# Minibinder design against a putative exonuclease from Enterobacterales

The target is a putative exonuclease from Enterobacterales, possibly a single domain of the full protein. The site considered here spans several β-strands and their neighboring loops and helices.

Target sequence: MKHLMIDLETMDNKPTAASTSIGAVFFNPETGEMGEQFYQRVSLDSCVEHGLTMGASTVRWWMRQDAAARSEILNEDCLDLSLSLANLEAFVTEYSDPSKVQVWGNGAAFDNVILRNAAENAGLVNHYGSSGMTGMSQQLWSCPKILG

Starting minibinder, 75 residues: DSFFRSFRRFAPLAAGFNAFERIYVFYYLNILMQLEEAKANSGGGENEEAIKKLEKIAEKARENLEKVIKERKKR

All structures and binding outcomes here come from computational prediction, and none has been measured in an experiment. Mutations are always in the binder, and each variant is compared with the current lead. The first lead is the starting design, which the model cannot place reliably on the target.

## The binding face of helix 2

A19Y+Y24W is predicted to be harmful. Both mutations add aromatic bulk to helix 2, and the placement stays uncertain, so there are no dependable contacts to explain the decline.

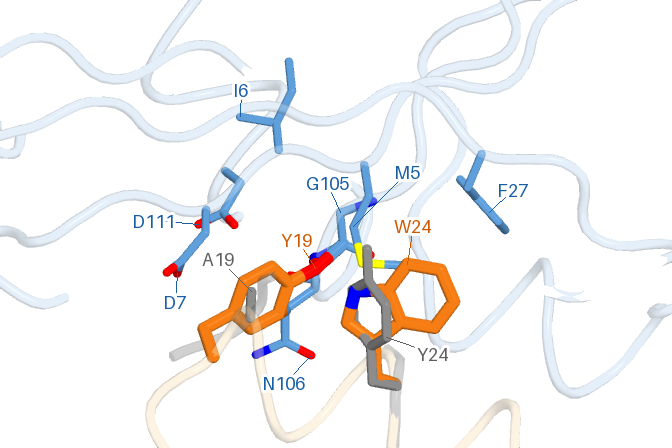
Close-up of A19Y+Y24W near target M5, D7, F27 and N106, with the old binder laid onto the new pose, old side chains in gray, new ones in orange and target residues in blue. Dashes in these pictures mark polar contacts in a single prediction; only those that persist from model to model count as bonds in the text.

With Y27F, predicted affinity rises, and this variant becomes the current lead. The binder now has a defined position, with its new phenylalanine against target M5, F27, G32 and M34. This patch is largely nonpolar, so removing the tyrosine hydroxyl probably avoids burying a polar group without a partner.

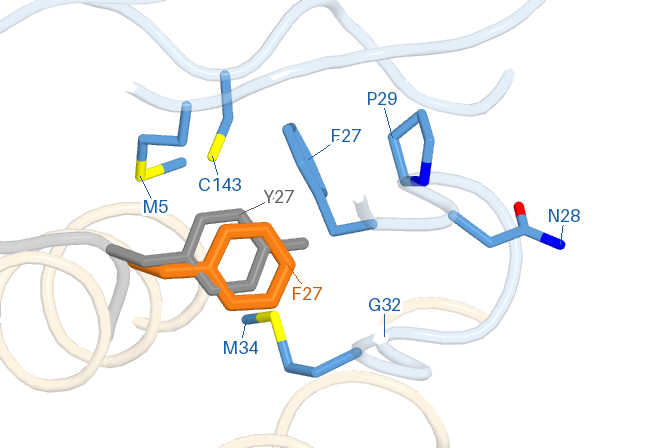
Y27F with target M5, F27, P29, G32 and M34.

N30Y is predicted to be helpful and is carried forward. Asparagine touches target C143, whereas tyrosine, in a shifted pose, lies against target W104, G135 and M136. Binder F26 also gains target M136, and binder F27 gains target P29. The broad ring plausibly covers enough nonpolar surface to outweigh two losses: the hydrogen bond from binder Q34 to the target P144 backbone, and the contact of binder I57 with target I146.

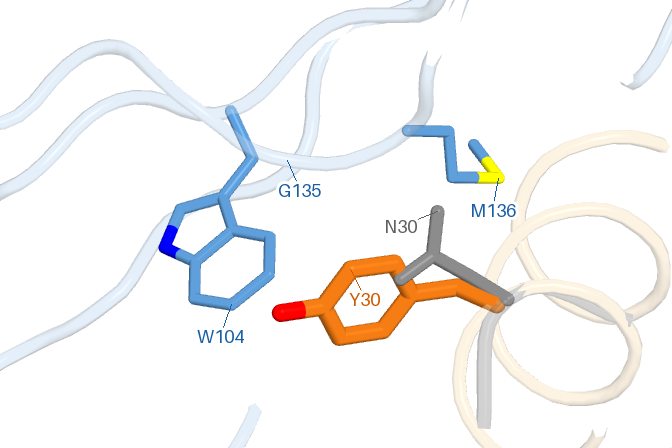
N30Y with target W104, G135 and M136, the old binder laid onto the new pose.

Predicted affinity falls sharply with A19E+I23N, and the binder can no longer be placed with confidence. In the lead, binder A19 sits against target D7 and L8, while binder I23 nestles among target M5, I6, D7, G23, A24 and V25. Glutamate may be repelled by D7, and asparagine may be too polar for the strand surface, but the pair does not separate these effects.

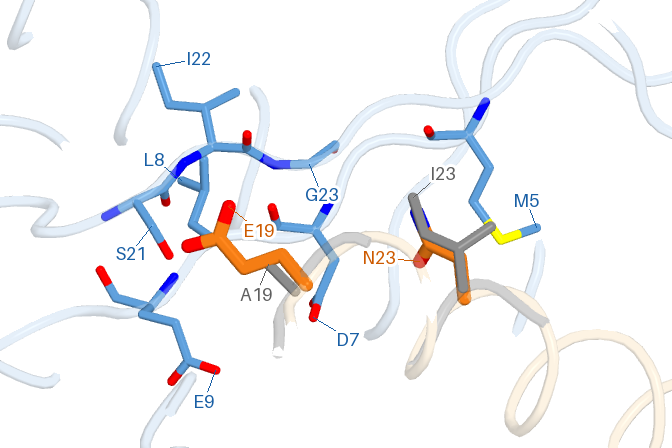
A19E+I23N laid onto the earlier design's pose, with target M5, D7, L8, E9 and G23.

Y30L is expected to be a weaker binder. Leucine keeps the contact with target W104 but loses G135 and M136. Being hydrophobic seems insufficient here, and the reach or flat face of tyrosine probably matters.

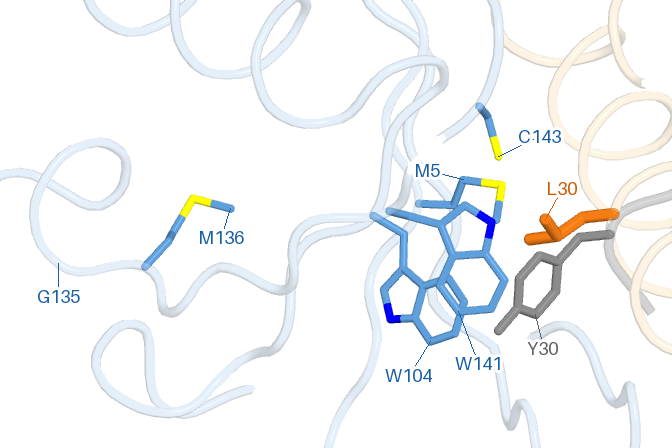
Y30L with target W104, G135 and M136.

Y24N is predicted to be very harmful. Binder Y24 rests on target V25 and M34 and hydrogen-bonds to target Q37; with asparagine, the whole placement becomes uncertain. The short amide can form hydrogen bonds, but it likely cannot both cover the nonpolar residues and reach Q37.

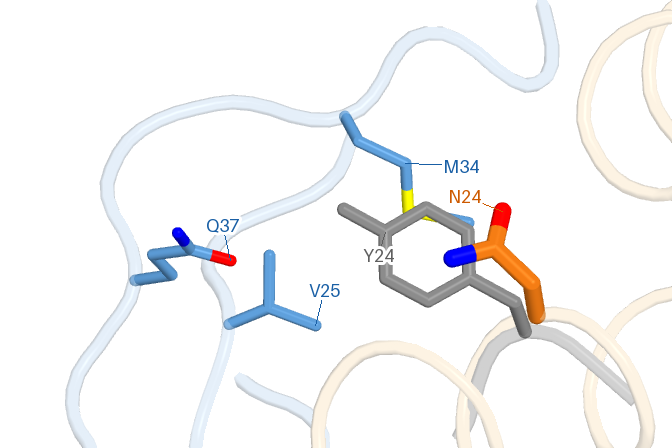
Y24N with target V25, M34 and Q37.

## Around the target's acidic residues and the E30 loop

F26R leaves predicted affinity about the same and is not adopted. Phenylalanine contacts target D7, N106, M136 and W141. Arginine forms a salt bridge with D7, hydrogen-bonds to the backbone of target I6 and G105, and lies along target M5, N106, C143 and I146. Binder R22 settles against D7, while binder Y30 loses M136. The new polar bonds may only repay the lost aromatic packing and the cost of stripping water from a charge.

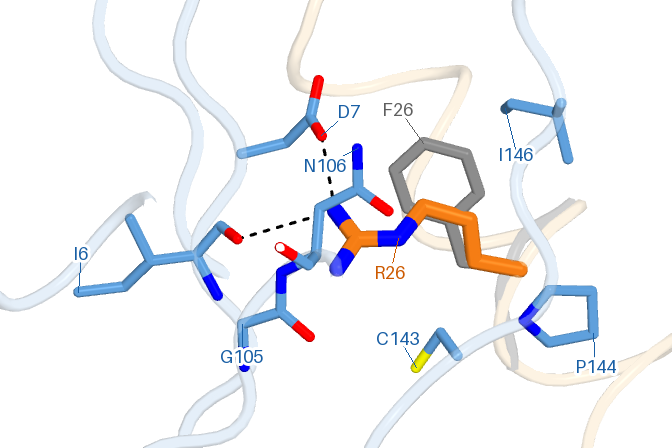
F26R with target I6, D7, G105, N106, C143 and I146.

Predicted affinity decreases with F27I. Isoleucine keeps target M5 and F27 and picks up M34, but gives up P29 and G32. Elsewhere, binder R22 gains contact with target D7, binder N18 loses target Y39 and E72, and binder K53 loses its salt bridge to target E30. A flat ring appears to fit along this loop better than a shorter, branched side chain.

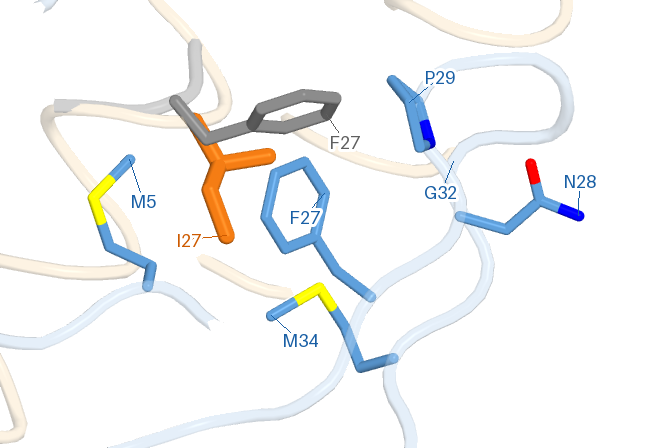
F27I with target M5, F27, P29, G32 and M34.

R22N+K53H is expected to be a stronger binder and becomes the current lead. Binder R22 forms salt bridges with target D7 and E9 and a hydrogen bond to the target L8 backbone, whereas asparagine only grazes D7 and E9. On helix 3, the K53 salt bridge to target E30 gives way to a histidine hydrogen bond with that residue's backbone. The pose shifts, and binder F26 loses target W141. These contacts do not explain the gain, and neither mutation can be credited alone.

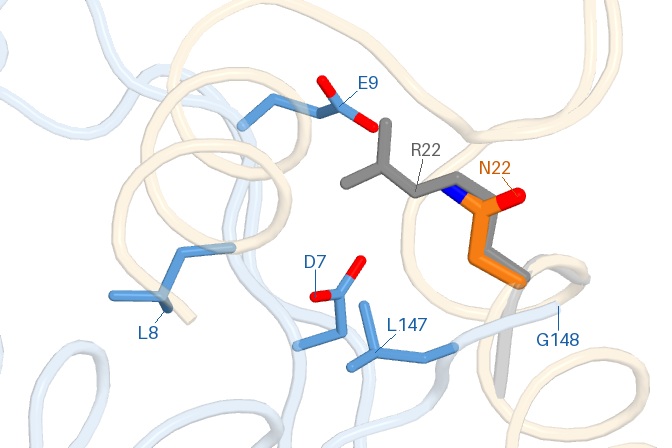
R22N with target D7, L8 and E9.

## The strand surface and the W104 side

With I23Y, predicted affinity drops steeply. The snug fit of isoleucine among target M5, I6, D7, G23, A24 and V25 is replaced by an uncertain placement of the entire binder. Tyrosine is probably too long, or its tip too polar, for a spot that appears to suit a compact aliphatic group.

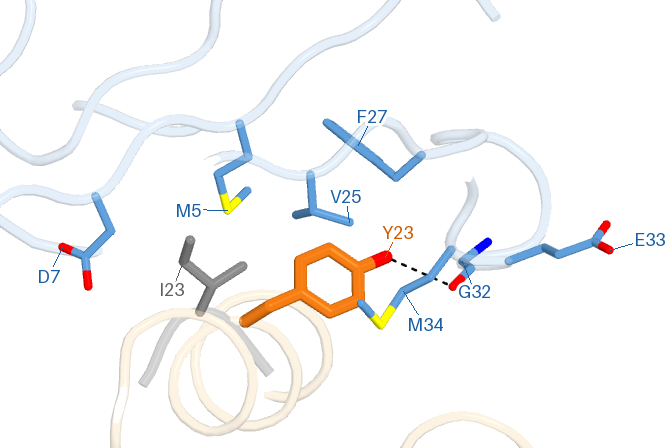
I23Y with target M5, D7, V25 and M34.

Y24W+F27Q is expected to be a far weaker binder, and no dependable binding arrangement remains. It replaces both binder Y24, which contacts target V25, M34 and Q37, and binder F27, which contacts target F27, P29 and G32. Tryptophan lacks the hydroxyl that can bond to Q37, and glutamine brings an amide to a nonpolar patch. Either could be responsible.

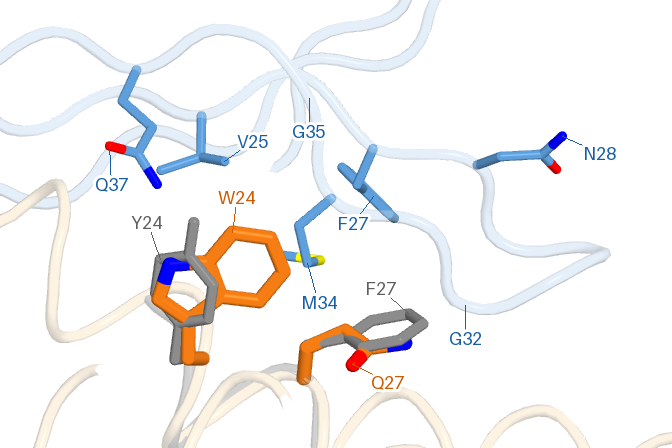
Y24W+F27Q laid onto the earlier design's pose, with target V25, F27, G32, M34 and Q37.

F4Y+Y30M lowers predicted affinity. On helix 1, binder F4 touches target I146, while tyrosine there finds no lasting partner. Methionine at position 30 keeps target W104 and adds L140, but the pose shifts and binder F27 loses target P29. The result is consistent with a preference for a ring at position 30, although F4Y may contribute.

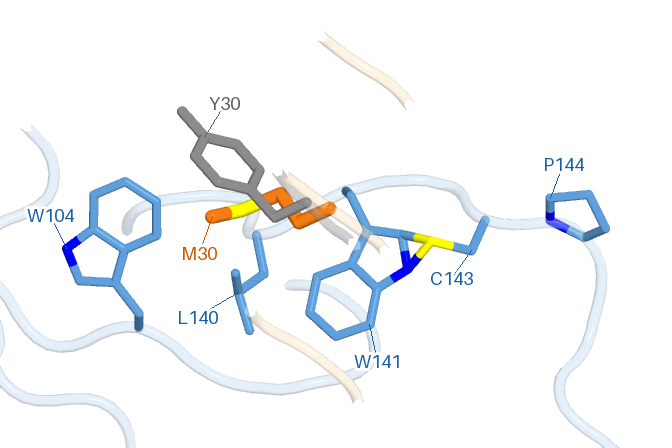
Y30M with target W104, L140 and W141.

## The start of helix 2 and the interface rim

Predicted affinity increases with A19S+F20V, which becomes the current lead. Binder A19 contacts target D7 and L8; serine retains D7 and adds a hydrogen bond to the target G23 backbone. Binder F20 spreads over target V25, Q37 and Y39, while valine touches only Y39. The pose shifts, perhaps because the smaller valine lets the helix settle where serine can make its bond. The two mutations are not tested separately.

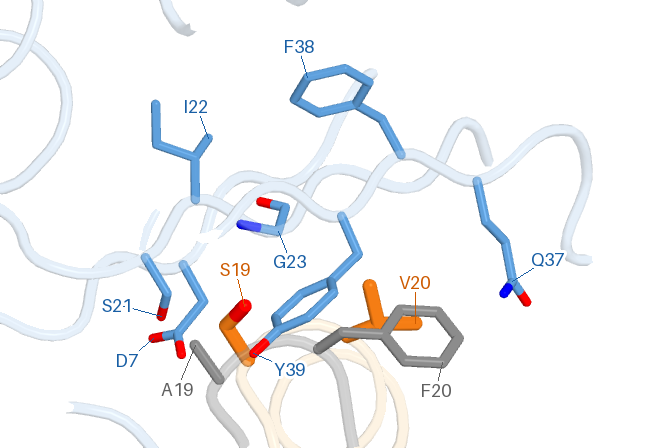
A19S+F20V with target D7, G23, Q37 and Y39.

M33L is predicted to be harmless but no improvement, so the lead keeps methionine. That side chain has no persistent target contact, while leucine reaches target L140. The added nonpolar contact may be too peripheral to matter.

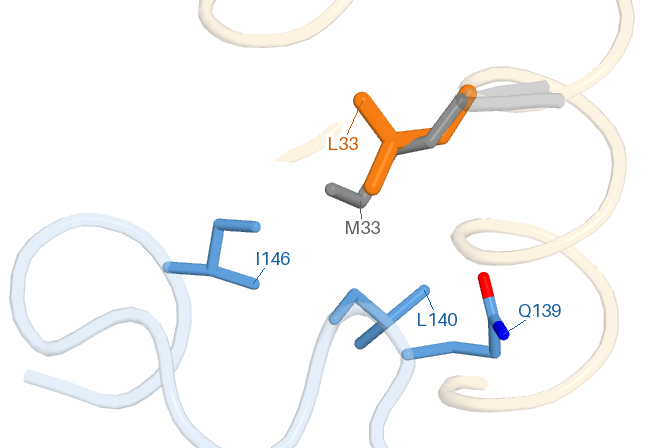
M33L with target Q139, L140 and I146.

With A11P, predicted affinity is essentially unchanged, and the mutation is not kept. Alanine in this binder loop makes no regular contact with the target. Proline meets target W61 in a shifted pose, but this rim contact apparently brings no net benefit.

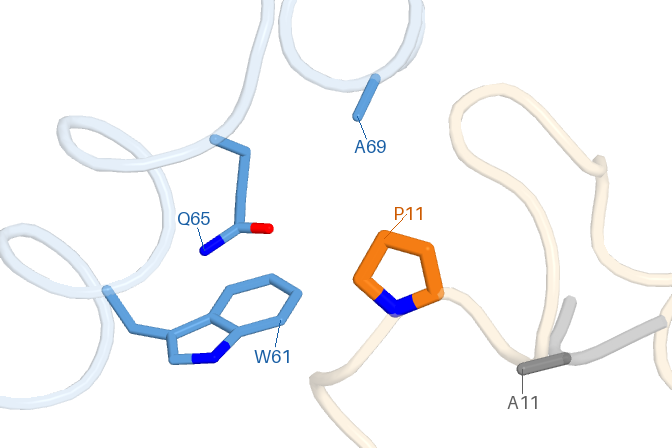
A11P with target W61, Q65 and A69, the old binder laid onto the new pose.

N18L+V20M is predicted to be strongly harmful. Position 18, in the loop before helix 2, trades target Y39 for E72, putting a nonpolar leucine beside an acid. Methionine at position 20 extends beyond Y39 to target G23, V25 and Q37. The pose shifts, binder F27 loses target M5, and binder S19 and N64 lose their hydrogen bonds to the backbone of target G23 and G32, respectively. Extra bulk may push the helix out of place, though neither mutation is isolated.

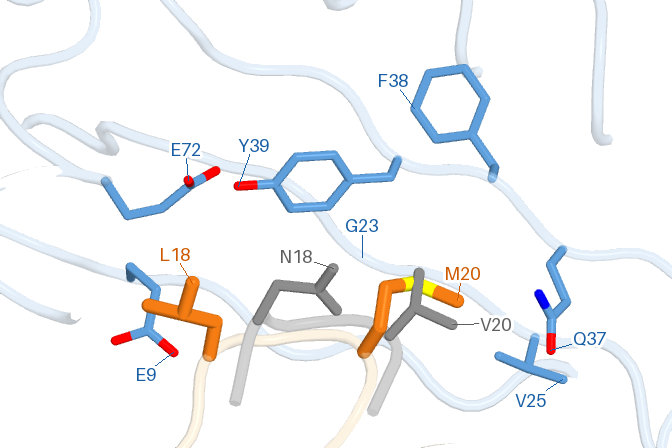
N18L+V20M with target G23, V25, Q37, Y39 and E72.

## The complete interface

The best design overall carries A19S+F20V+R22N+Y27F+N30Y+K53H. It is predicted to bind far better than the starting design, and its interface is modelled with confidence.

Final sequence: DSFFRSFRRFAPLAAGFNSVENIYVFFYLYILMQLEEAKANSGGGENEEAIKHLEKIAEKARENLEKVIKERKKR

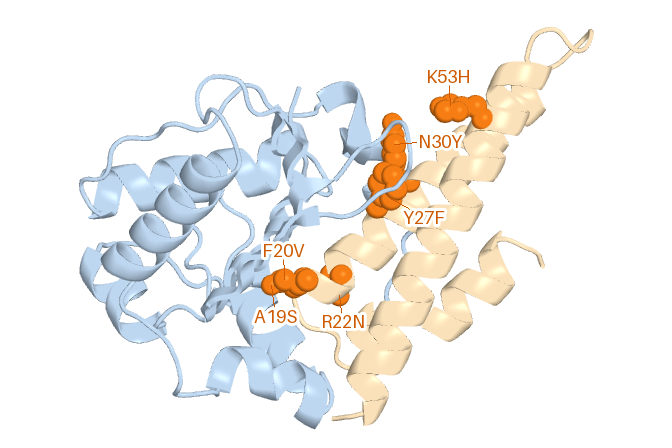
The whole final complex, with the target in pale blue, the binder in pale orange and side chains that differ from the start as orange spheres.

The predictions favor an interface carried by binder helix 2. Position 23 suits a compact hydrophobe, isoleucine, against the target strands at M5 and V25. Position 24 suits tyrosine, which touches target M34 and hydrogen-bonds to Q37. Position 27 prefers phenylalanine beside target M5, F27 and P29, and position 30 prefers tyrosine against target W104. Position 26 accepts phenylalanine or arginine.

At the start of the helix, the predictions favor smaller residues, although each arrives as part of a pair. Binder S19 bonds to the target G23 backbone, V20 meets target Y39, and N22 hydrogen-bonds to target D7 and E9 in the final model. Binder H53, I57, K60 and N64 on helix 3 add support along the target loop from E30 to M34.

The predictions argue against tyrosine at binder position 23, asparagine at 24, and aliphatic replacements for the rings at 27 and 30. With less certainty, they disfavor an acid at 19, tryptophan at 24 and added bulk at 18 and 20. Extra salt bridges or rim contacts do not by themselves raise predicted affinity, so the fit of helix 2 appears to matter most.